The target is an OmpR/PhoB-type domain-containing protein from Vibrionales.

Target sequence: MNTDSYPVIEGERLEQNEVLEVSGKVIELNTKLIRNLENGYVVGTMPLAYRKIILFMNRHRGQLFSVRQLKSIGWEGERVTNSSVIVAISEIRSILGDGLILTITGEGYVFQP

Starting antibody Fv: VH: EVKLHQSGAELVNPGASVKISCKAPGYTSTDDDMEWVKQRPGHGLEWIGEIVLKDGETNYNEKFKDKATFTADTSSNTAYMQLSSLTSDDSAVYYCAKDIFVYWGQGTTVTVSS VL: DIELTQSPSSMYASLGERVTITCKASQDIGFVVNWFQQKPGKSPKTLIYHHRKLADGVPSRFSGSGSGQDYSLIISSLEFEDMGIYYCLQGFSLPKTFGGGTKLELK

The predicted pose of the binder on its target:
Amino acid sequence: MNTDSYPVIEGERLEQNEVLEVSGKVIELNTKLIRNLENGYVVGTMPLAYRKIILFMNRHRGQLFSVRQLKSIGWEGERVTNSSVIVAISEIRSILGDGLILTITGEGYVFQP
Amino acid sequence: EVKLHQSGAELVNPGASVKISCKAPGYTSTDDDMEWVKQRPGHGLEWIGEIVLKDGETNYNEKFKDKATFTADTSSNTAYMQLSSLTSDDSAVYYCAKDIFVYWGQGTTVTVSS
Amino acid sequence: DIELTQSPSSMYASLGERVTITCKASQDIGFVVNWFQQKPGKSPKTLIYHHRKLADGVPSRFSGSGSGQDYSLIISSLEFEDMGIYYCLQGFSLPKTFGGGTKLELK
């Protein structure tokens, strides 16, 4: 019985070795380094909060996430603004490409690679 | 060029209240915050707080929570800031801004006389 | 409250010069930085939002960069119309806060 779940996603937590391979890149929770999938060369970095967001959304492909939910995923226990989420999504798109995260106006975001 | 339109200058007595309006063009988003900013001569910019036009949710800077009250009229795309119990320290130019400070109003000068 | 320290507080620069204005935050502000220009008697005008995005109608000689606690506004080739006071703002955490300003003067 899940009658009183207040966390965004039932207290679900990412694993230390969580990995996403997308757009020819490798994103790992345990390092900020973003690597080229084919040759392993470092092609950029991504802050921890952004890695938490995209890796969590990847677990739930096609699911709608509100800005409030993404705040909780990326910055658990911190008081950040809605702009912090908007900027995070924008920066993730600049790294991974525009076609992976869909904006549902007035509602939130969907990861659908 | 997008511009926000603010109500005109106010000359008021100490202890009085004033209400400043800020109208956004109808084609701008109602999902973003309307921001309120204070600027005194020789001072920088201070964030007073914000209100979401769509649902009226507010956030106040602690410094101003007993000074400023925000309201909004979604149908006219207009936000309001009321300043109460005015003193000379409240004499300033007040700005509204929208869409993450991309668009600014022209400013409303409030002068507390006596 | 997050403190933003702008450097320099004022400066002189020549036409055509590359100008860099910095904004240092007391903690990481997650790229949520805007840059404004204000001329005497006028309202602020947004140049850059979300640290590197150019506002509509702003000349391409303006750019923003930075990460974490350290952000910069760059004017690649200074023009007469660029004189004024420049402010940064962080919108990462409440309350939102402005830097103290940088006055940019010709010569």

Structures and outcomes alike are computed, so a prediction rather than an assay decides each verdict.

The first mutant is light Lys96Phe (numbering runs sequentially along each chain), replacing a CDR-L3 lysine that only grazes the target's Thr81. In silico, the swap should lower affinity sharply. No reliable bound arrangement emerges, so contacts cannot explain the drop. The starting design remains the template, the best design so far, which changes only when a mutant beats it.

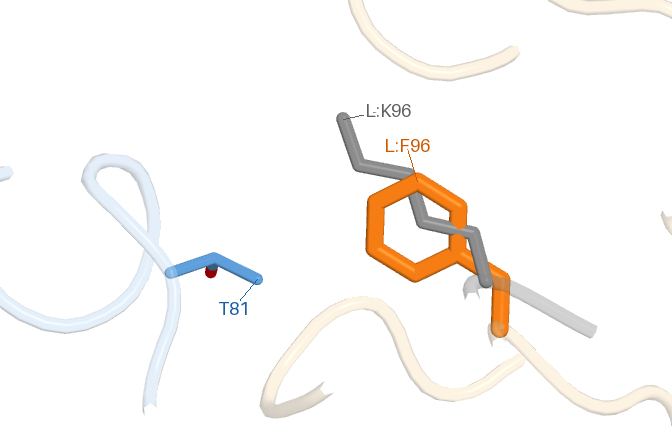
Light Lys96Phe beside target Thr81, with the old side chain gray, the new one orange and target residues blue. These views use one predicted model apiece and draw its polar contacts as dashes; some don't hold up in repeat predictions, and the text doesn't count them.

Light Phe31Ile replaces a CDR-L1 ring lying against the target's Tyr50, Val87 and Glu91. With the template as the baseline, predicted affinity falls. Isoleucine keeps the last two contacts but misses Tyr50, suggesting that the ring's reach matters.

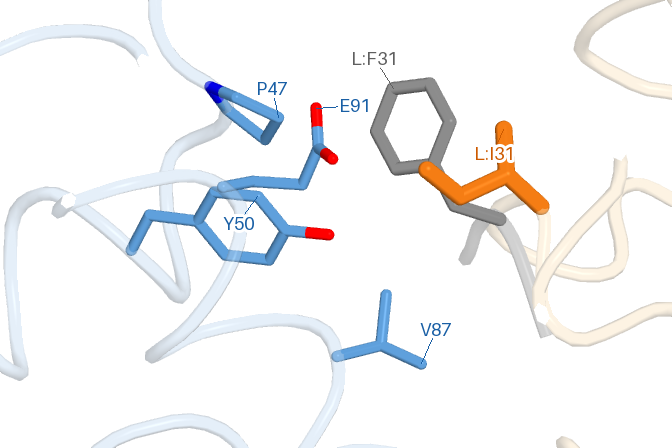
Light Phe31Ile with target Tyr50, Val87 and Glu91.

Light Ser93Gly removes a CDR-L3 side chain that brushes the target's Arg79 and Thr81. Basically, this pushes modelled binding downward. Local contacts hardly change, and the heavy chain even gains some, so the cause is unclear. Glycine may make the loop too flexible.

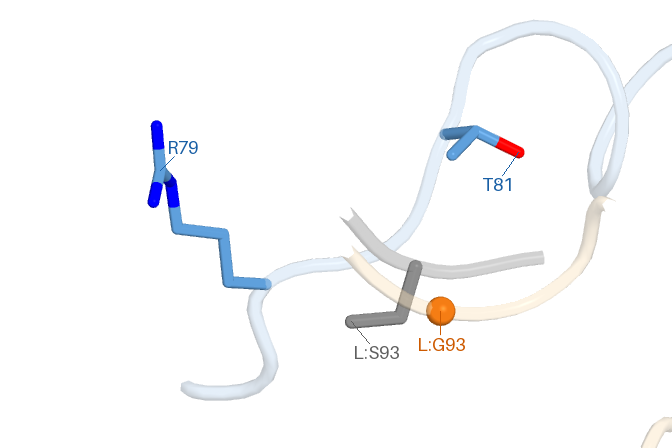
Light Ser93Gly with target Arg79 and Thr81.

Light Val32Ala trims a CDR-L1 residue nestled against Ser83, Ser84 and Val87 on a target helix. The predicted effect is unfavorable for binding. Alanine only skims Val87, and new heavy chain contacts with target Ile86 and Gly106 apparently cannot make up for the lost packing.

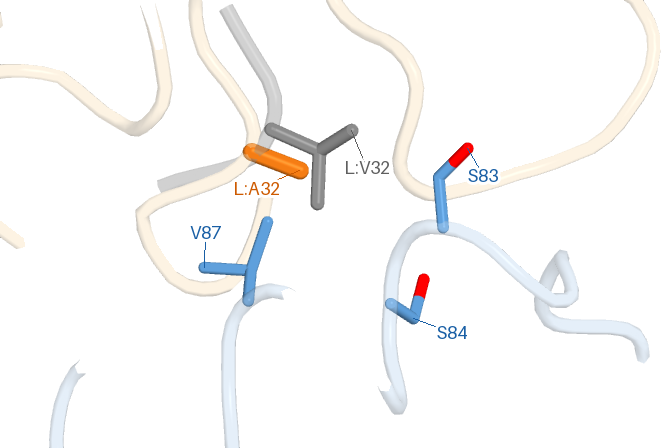
Light Val32Ala with target Ser83, Ser84 and Val87.

Light Lys96Met revisits the lysine at the edge of target Thr81. When it comes to this swap, computed binding gets worse. Methionine makes the same glancing contact, which explains little. Since phenylalanine also fares badly, the lysine's charge may matter.

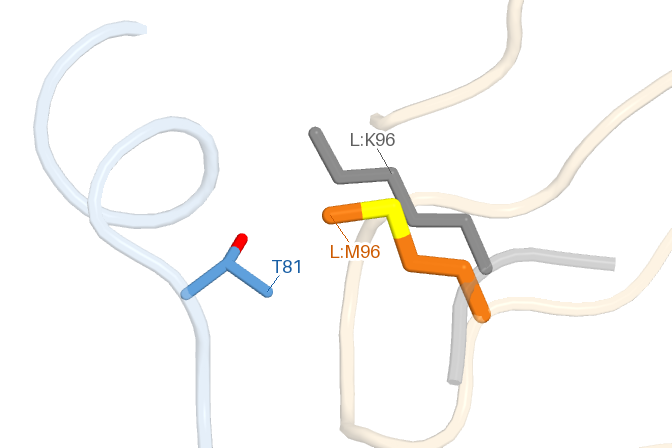
Light Lys96Met with target Thr81.

Light Gly30Met adds a side chain where the CDR-L1 backbone hydrogen bonds to target Tyr50. In silico, it should raise affinity. The bond survives, and methionine settles against target Pro47 and Tyr50, probably covering nonpolar surface that glycine leaves bare. Among other gains, heavy Glu57 forms a salt bridge with target Arg68, though that also appears in losing mutants. This becomes the template.

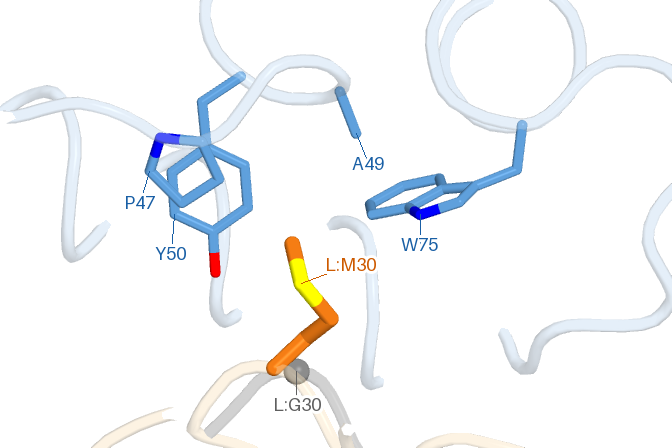
Light Gly30Met with target Pro47, Ala49, Tyr50 and Trp75.

Light Phe92His changes a CDR-L3 residue that rests on the target's Trp75, Val80 and Ser84 while its backbone bonds to Thr81 and Ser84. Against the template, predicted affinity rises. Histidine still meets Trp75 and Val80, retains backbone bonds to both partners and adds a side-chain hydrogen bond to Ser84. A compact polar ring seems to suit this partly greasy, partly polar patch. The swap is carried forward.

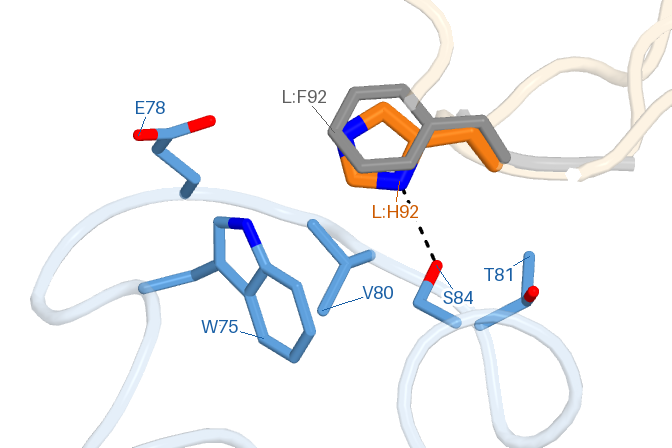
Light Phe92His with target Trp75, Val80, Thr81 and Ser84.

Next door, light Gly91Gln replaces a glycine whose backbone bonds to target Thr81. This pushes predicted binding downward. The bond remains, but light Lys96 loses the packing it has on Thr81 in the template, and heavy Glu57 loses its bridge to target Arg68. A side chain here may nudge the interface out of position.

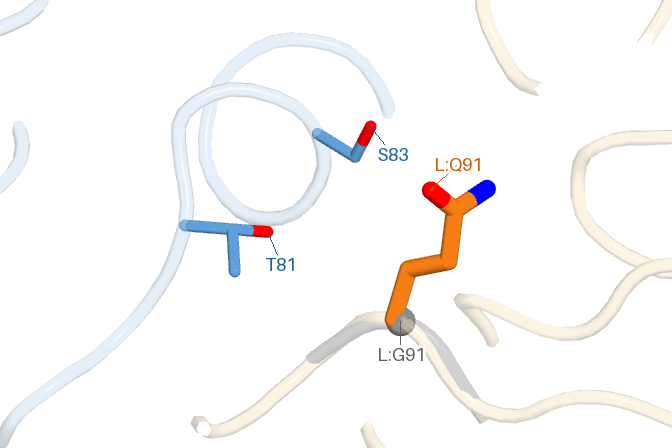
Light Gly91Gln with target Thr81 and Ser83.

Heavy Ile100Gln + light Ser93Lys alters two marginal contacts: the CDR-H3 isoleucine skims target Ser83, and the serine skims target Arg79. The computed effect is favorable for binding. Glutamine lies against target Ile86, while lysine touches target Val80 and forms a salt bridge with Glu78. Heavy Lys54 also bonds to the backbone of target Gly106, though light Leu94 lets go of Arg79. Either swap could be responsible, and both join the template.

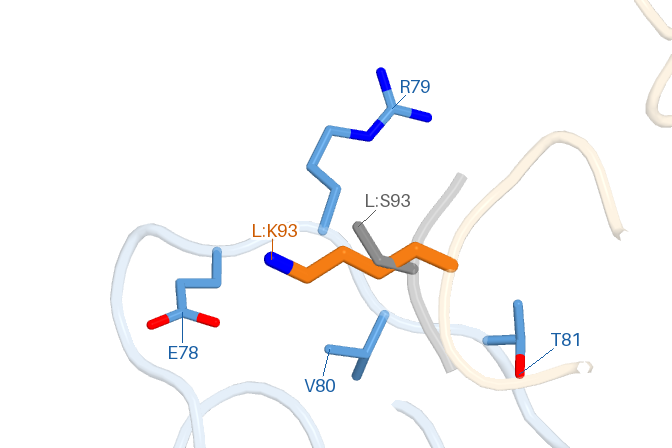
Light Ser93Lys with target Glu78, Arg79, Val80 and Thr81.

Light Val32Met lengthens the residue now touching target Ser83 and Val87. Here, predicted binding gets much worse. Methionine meets the same pair, while heavy Gln100 shifts from target Ile86 to Ser83. With alanine also losing, the likely lesson is that this spot is sized for valine.

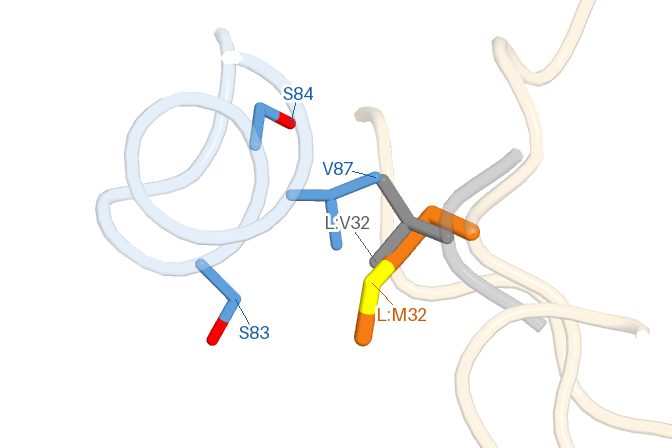
Light Val32Met with target Ser83, Ser84 and Val87.

Light Gly91Arg + light Leu94Phe changes two partners of target Thr81, which bonds to the glycine's backbone and touches the leucine. In silico, the pair should lower affinity. Arginine adds packing and a hydrogen bond at target Ser83, and phenylalanine adds target Val80, so the contacts do not explain the loss. Position 91 may prefer glycine, but neither swap is tested alone.

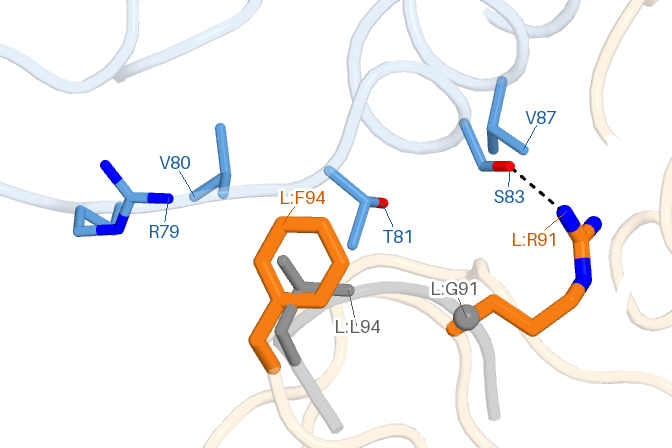
Light Gly91Arg + light Leu94Phe with target Val80, Thr81 and Ser83.

Light Arg52Phe replaces a CDR-L2 arginine that forms a salt bridge with target Glu91 and a hydrogen bond with Ser94. Predicted affinity stays near the template's baseline. Phenylalanine leans on Glu91, and light His50 gains contacts with target Ser83 and Ile86, while CDR-L1 loosens on target Tyr50. Gains and losses may cancel, and the template keeps arginine.

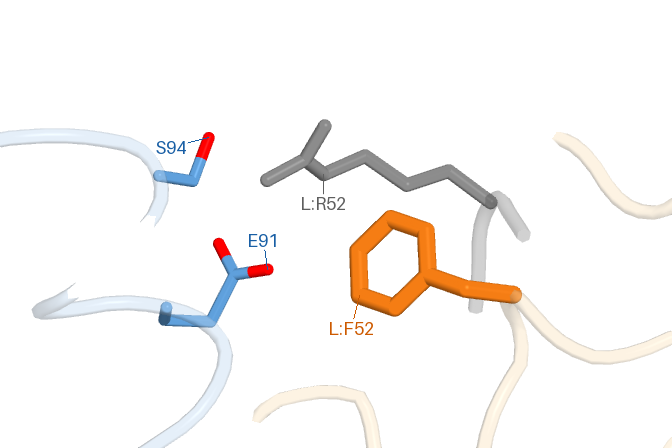
Light Arg52Phe with target Glu91 and Ser94.

Light Phe31Tyr adds a hydroxyl to the ring touching target Tyr50 and Glu91. Basically, modelled binding barely moves. Tyrosine makes the same contacts, suggesting that the ring does the work. Phenylalanine stays.

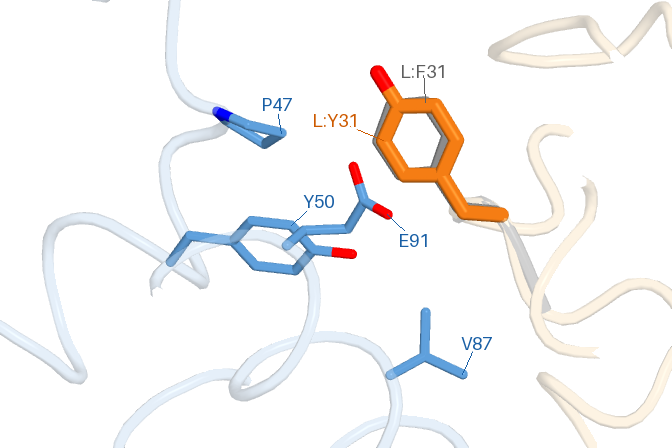
Light Phe31Tyr with target Tyr50, Val87 and Glu91.

Light Met30Ile puts a branched side chain where methionine covers target Pro47 and Tyr50. The expected effect is neutral for binding. Isoleucine preserves both contacts and the backbone bond, so either hydrophobic shape seems to serve. The template retains methionine.

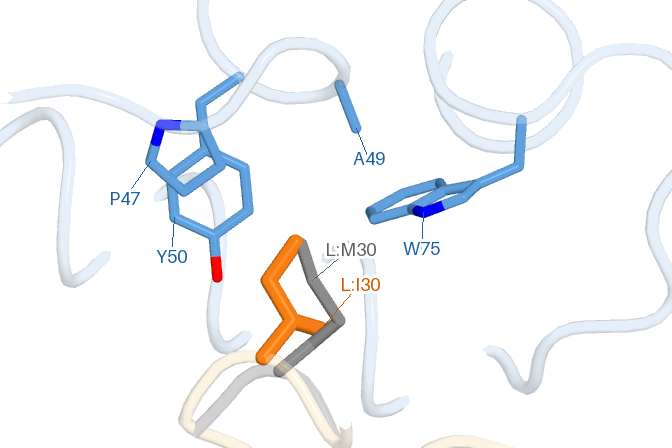
Light Met30Ile with target Pro47, Ala49, Tyr50 and Trp75.

Light Lys93Leu replaces the lysine that pairs with target Glu78 and lies along Val80. When it comes to this swap, predicted binding stays about where it was. Leucine gives up the salt bridge but keeps Val80, implying that the charge is dispensable. Lysine remains in place.

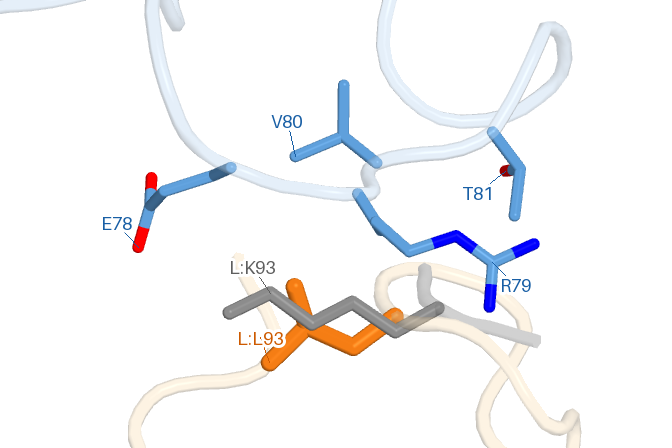
Light Lys93Leu with target Glu78, Arg79, Val80 and Thr81.

Light Phe31Gln trades the ring on target Tyr50 and Glu91 for a flexible amide. In silico, it should lower affinity. Glutamine scarcely reaches either, and light Met30 loses its backbone bond to Tyr50. Together with the isoleucine and tyrosine mutants, this points to an aromatic preference.

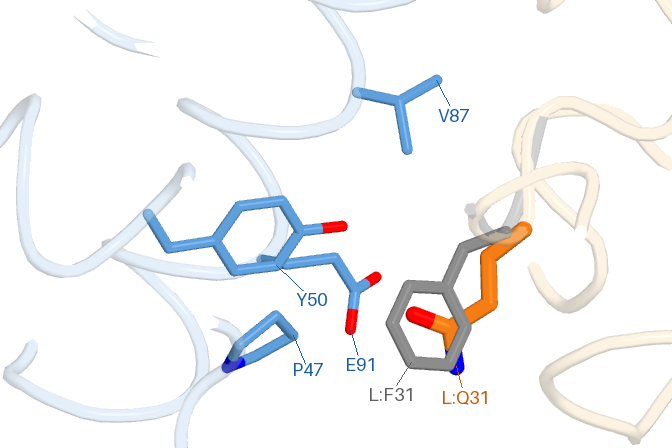
Light Phe31Gln with target Tyr50, Val87 and Glu91.

Light His92Trp enlarges the ring that touches target Trp75 and Val80 and hydrogen bonds to Ser84. Relative to the template, predicted affinity falls steeply. Tryptophan presses against all three but lacks the side-chain bond. Light Lys93 also loses target Glu78, and heavy Lys54 loses target Gly106, so the extra bulk probably disturbs the wider fit.

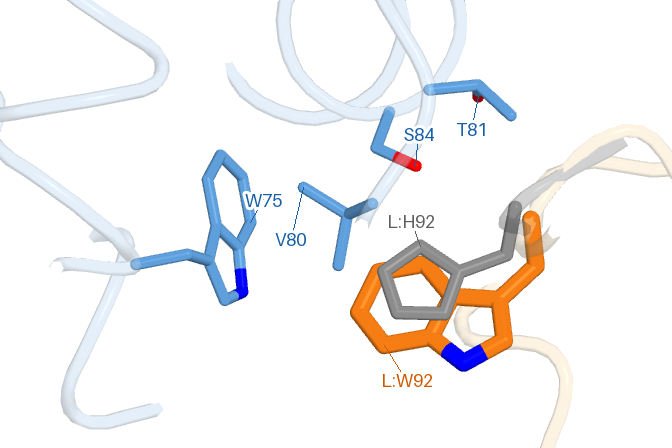
Light His92Trp with target Trp75, Val80, Thr81 and Ser84.

Light Met30Ile + light His92Phe changes the methionine on target Pro47 and Tyr50 and the histidine beside target Trp75, Val80 and Ser84. Together they push computed binding downward. Isoleucine holds the same contacts, while phenylalanine trades the side-chain bond to Ser84 for packing. Since Met30Ile alone is about neutral, the return to phenylalanine is the likely cause.

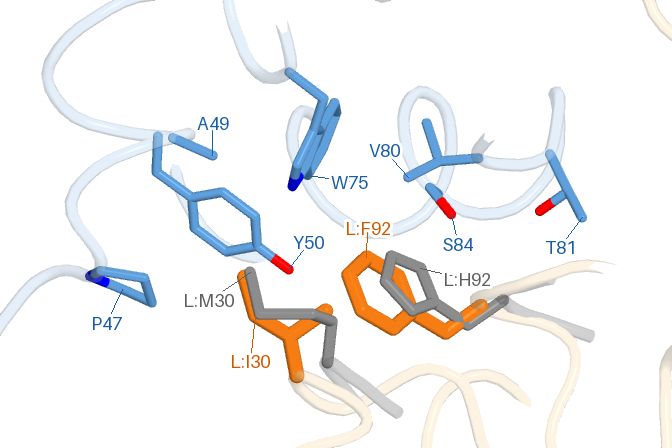
Light Met30Ile + light His92Phe with target Pro47, Tyr50, Trp75, Val80 and Ser84.

The best design overall carries light Gly30Met + light Phe92His + light Ser93Lys + heavy Ile100Gln. It is predicted to bind far better than the start, with a confidently modelled interface.

Final sequence: VH: EVKLHQSGAELVNPGASVKISCKAPGYTSTDDDMEWVKQRPGHGLEWIGEIVLKDGETNYNEKFKDKATFTADTSSNTAYMQLSSLTSDDSAVYYCAKDQFVYWGQGTTVTVSS VL: DIELTQSPSSMYASLGERVTITCKASQDIMFVVNWFQQKPGKSPKTLIYHHRKLADGVPSRFSGSGSGQDYSLIISSLEFEDMGIYYCLQGHKLPKTFGGGTKLELK

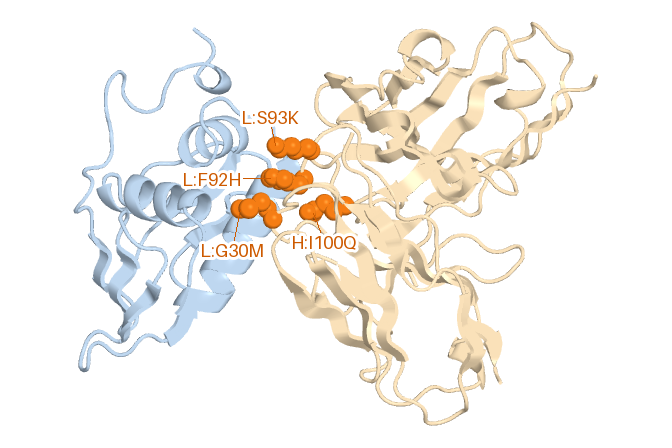
The final complex, with the target pale blue, the binder pale orange and side chains that differ from the start as orange spheres.

The predictions favor a binder that grips this target mainly through CDR-L1 and CDR-L3. In CDR-L1, that means a hydrophobic side chain at light 30 for target Pro47 and Tyr50, an aromatic ring at light 31 for Tyr50 and Glu91, and valine at light 32 against Ser83 and Val87.

In CDR-L3, they favor histidine at light 92, combining packing on target Trp75 and Val80 with a hydrogen bond to Ser84, plus light Gly91 and Lys96 beside target Thr81. Light 93 accepts lysine or leucine against target Val80. Heavy Gln100 reaches target Ile86, though its own contribution is untested.

The salt bridges from light 52 and 93 look replaceable. What the predictions discourage, all on the light chain, is extra bulk at 32, 91 or 92, trimming 32 to alanine or 93 to glycine, losing the ring at 31, and making 96 hydrophobic.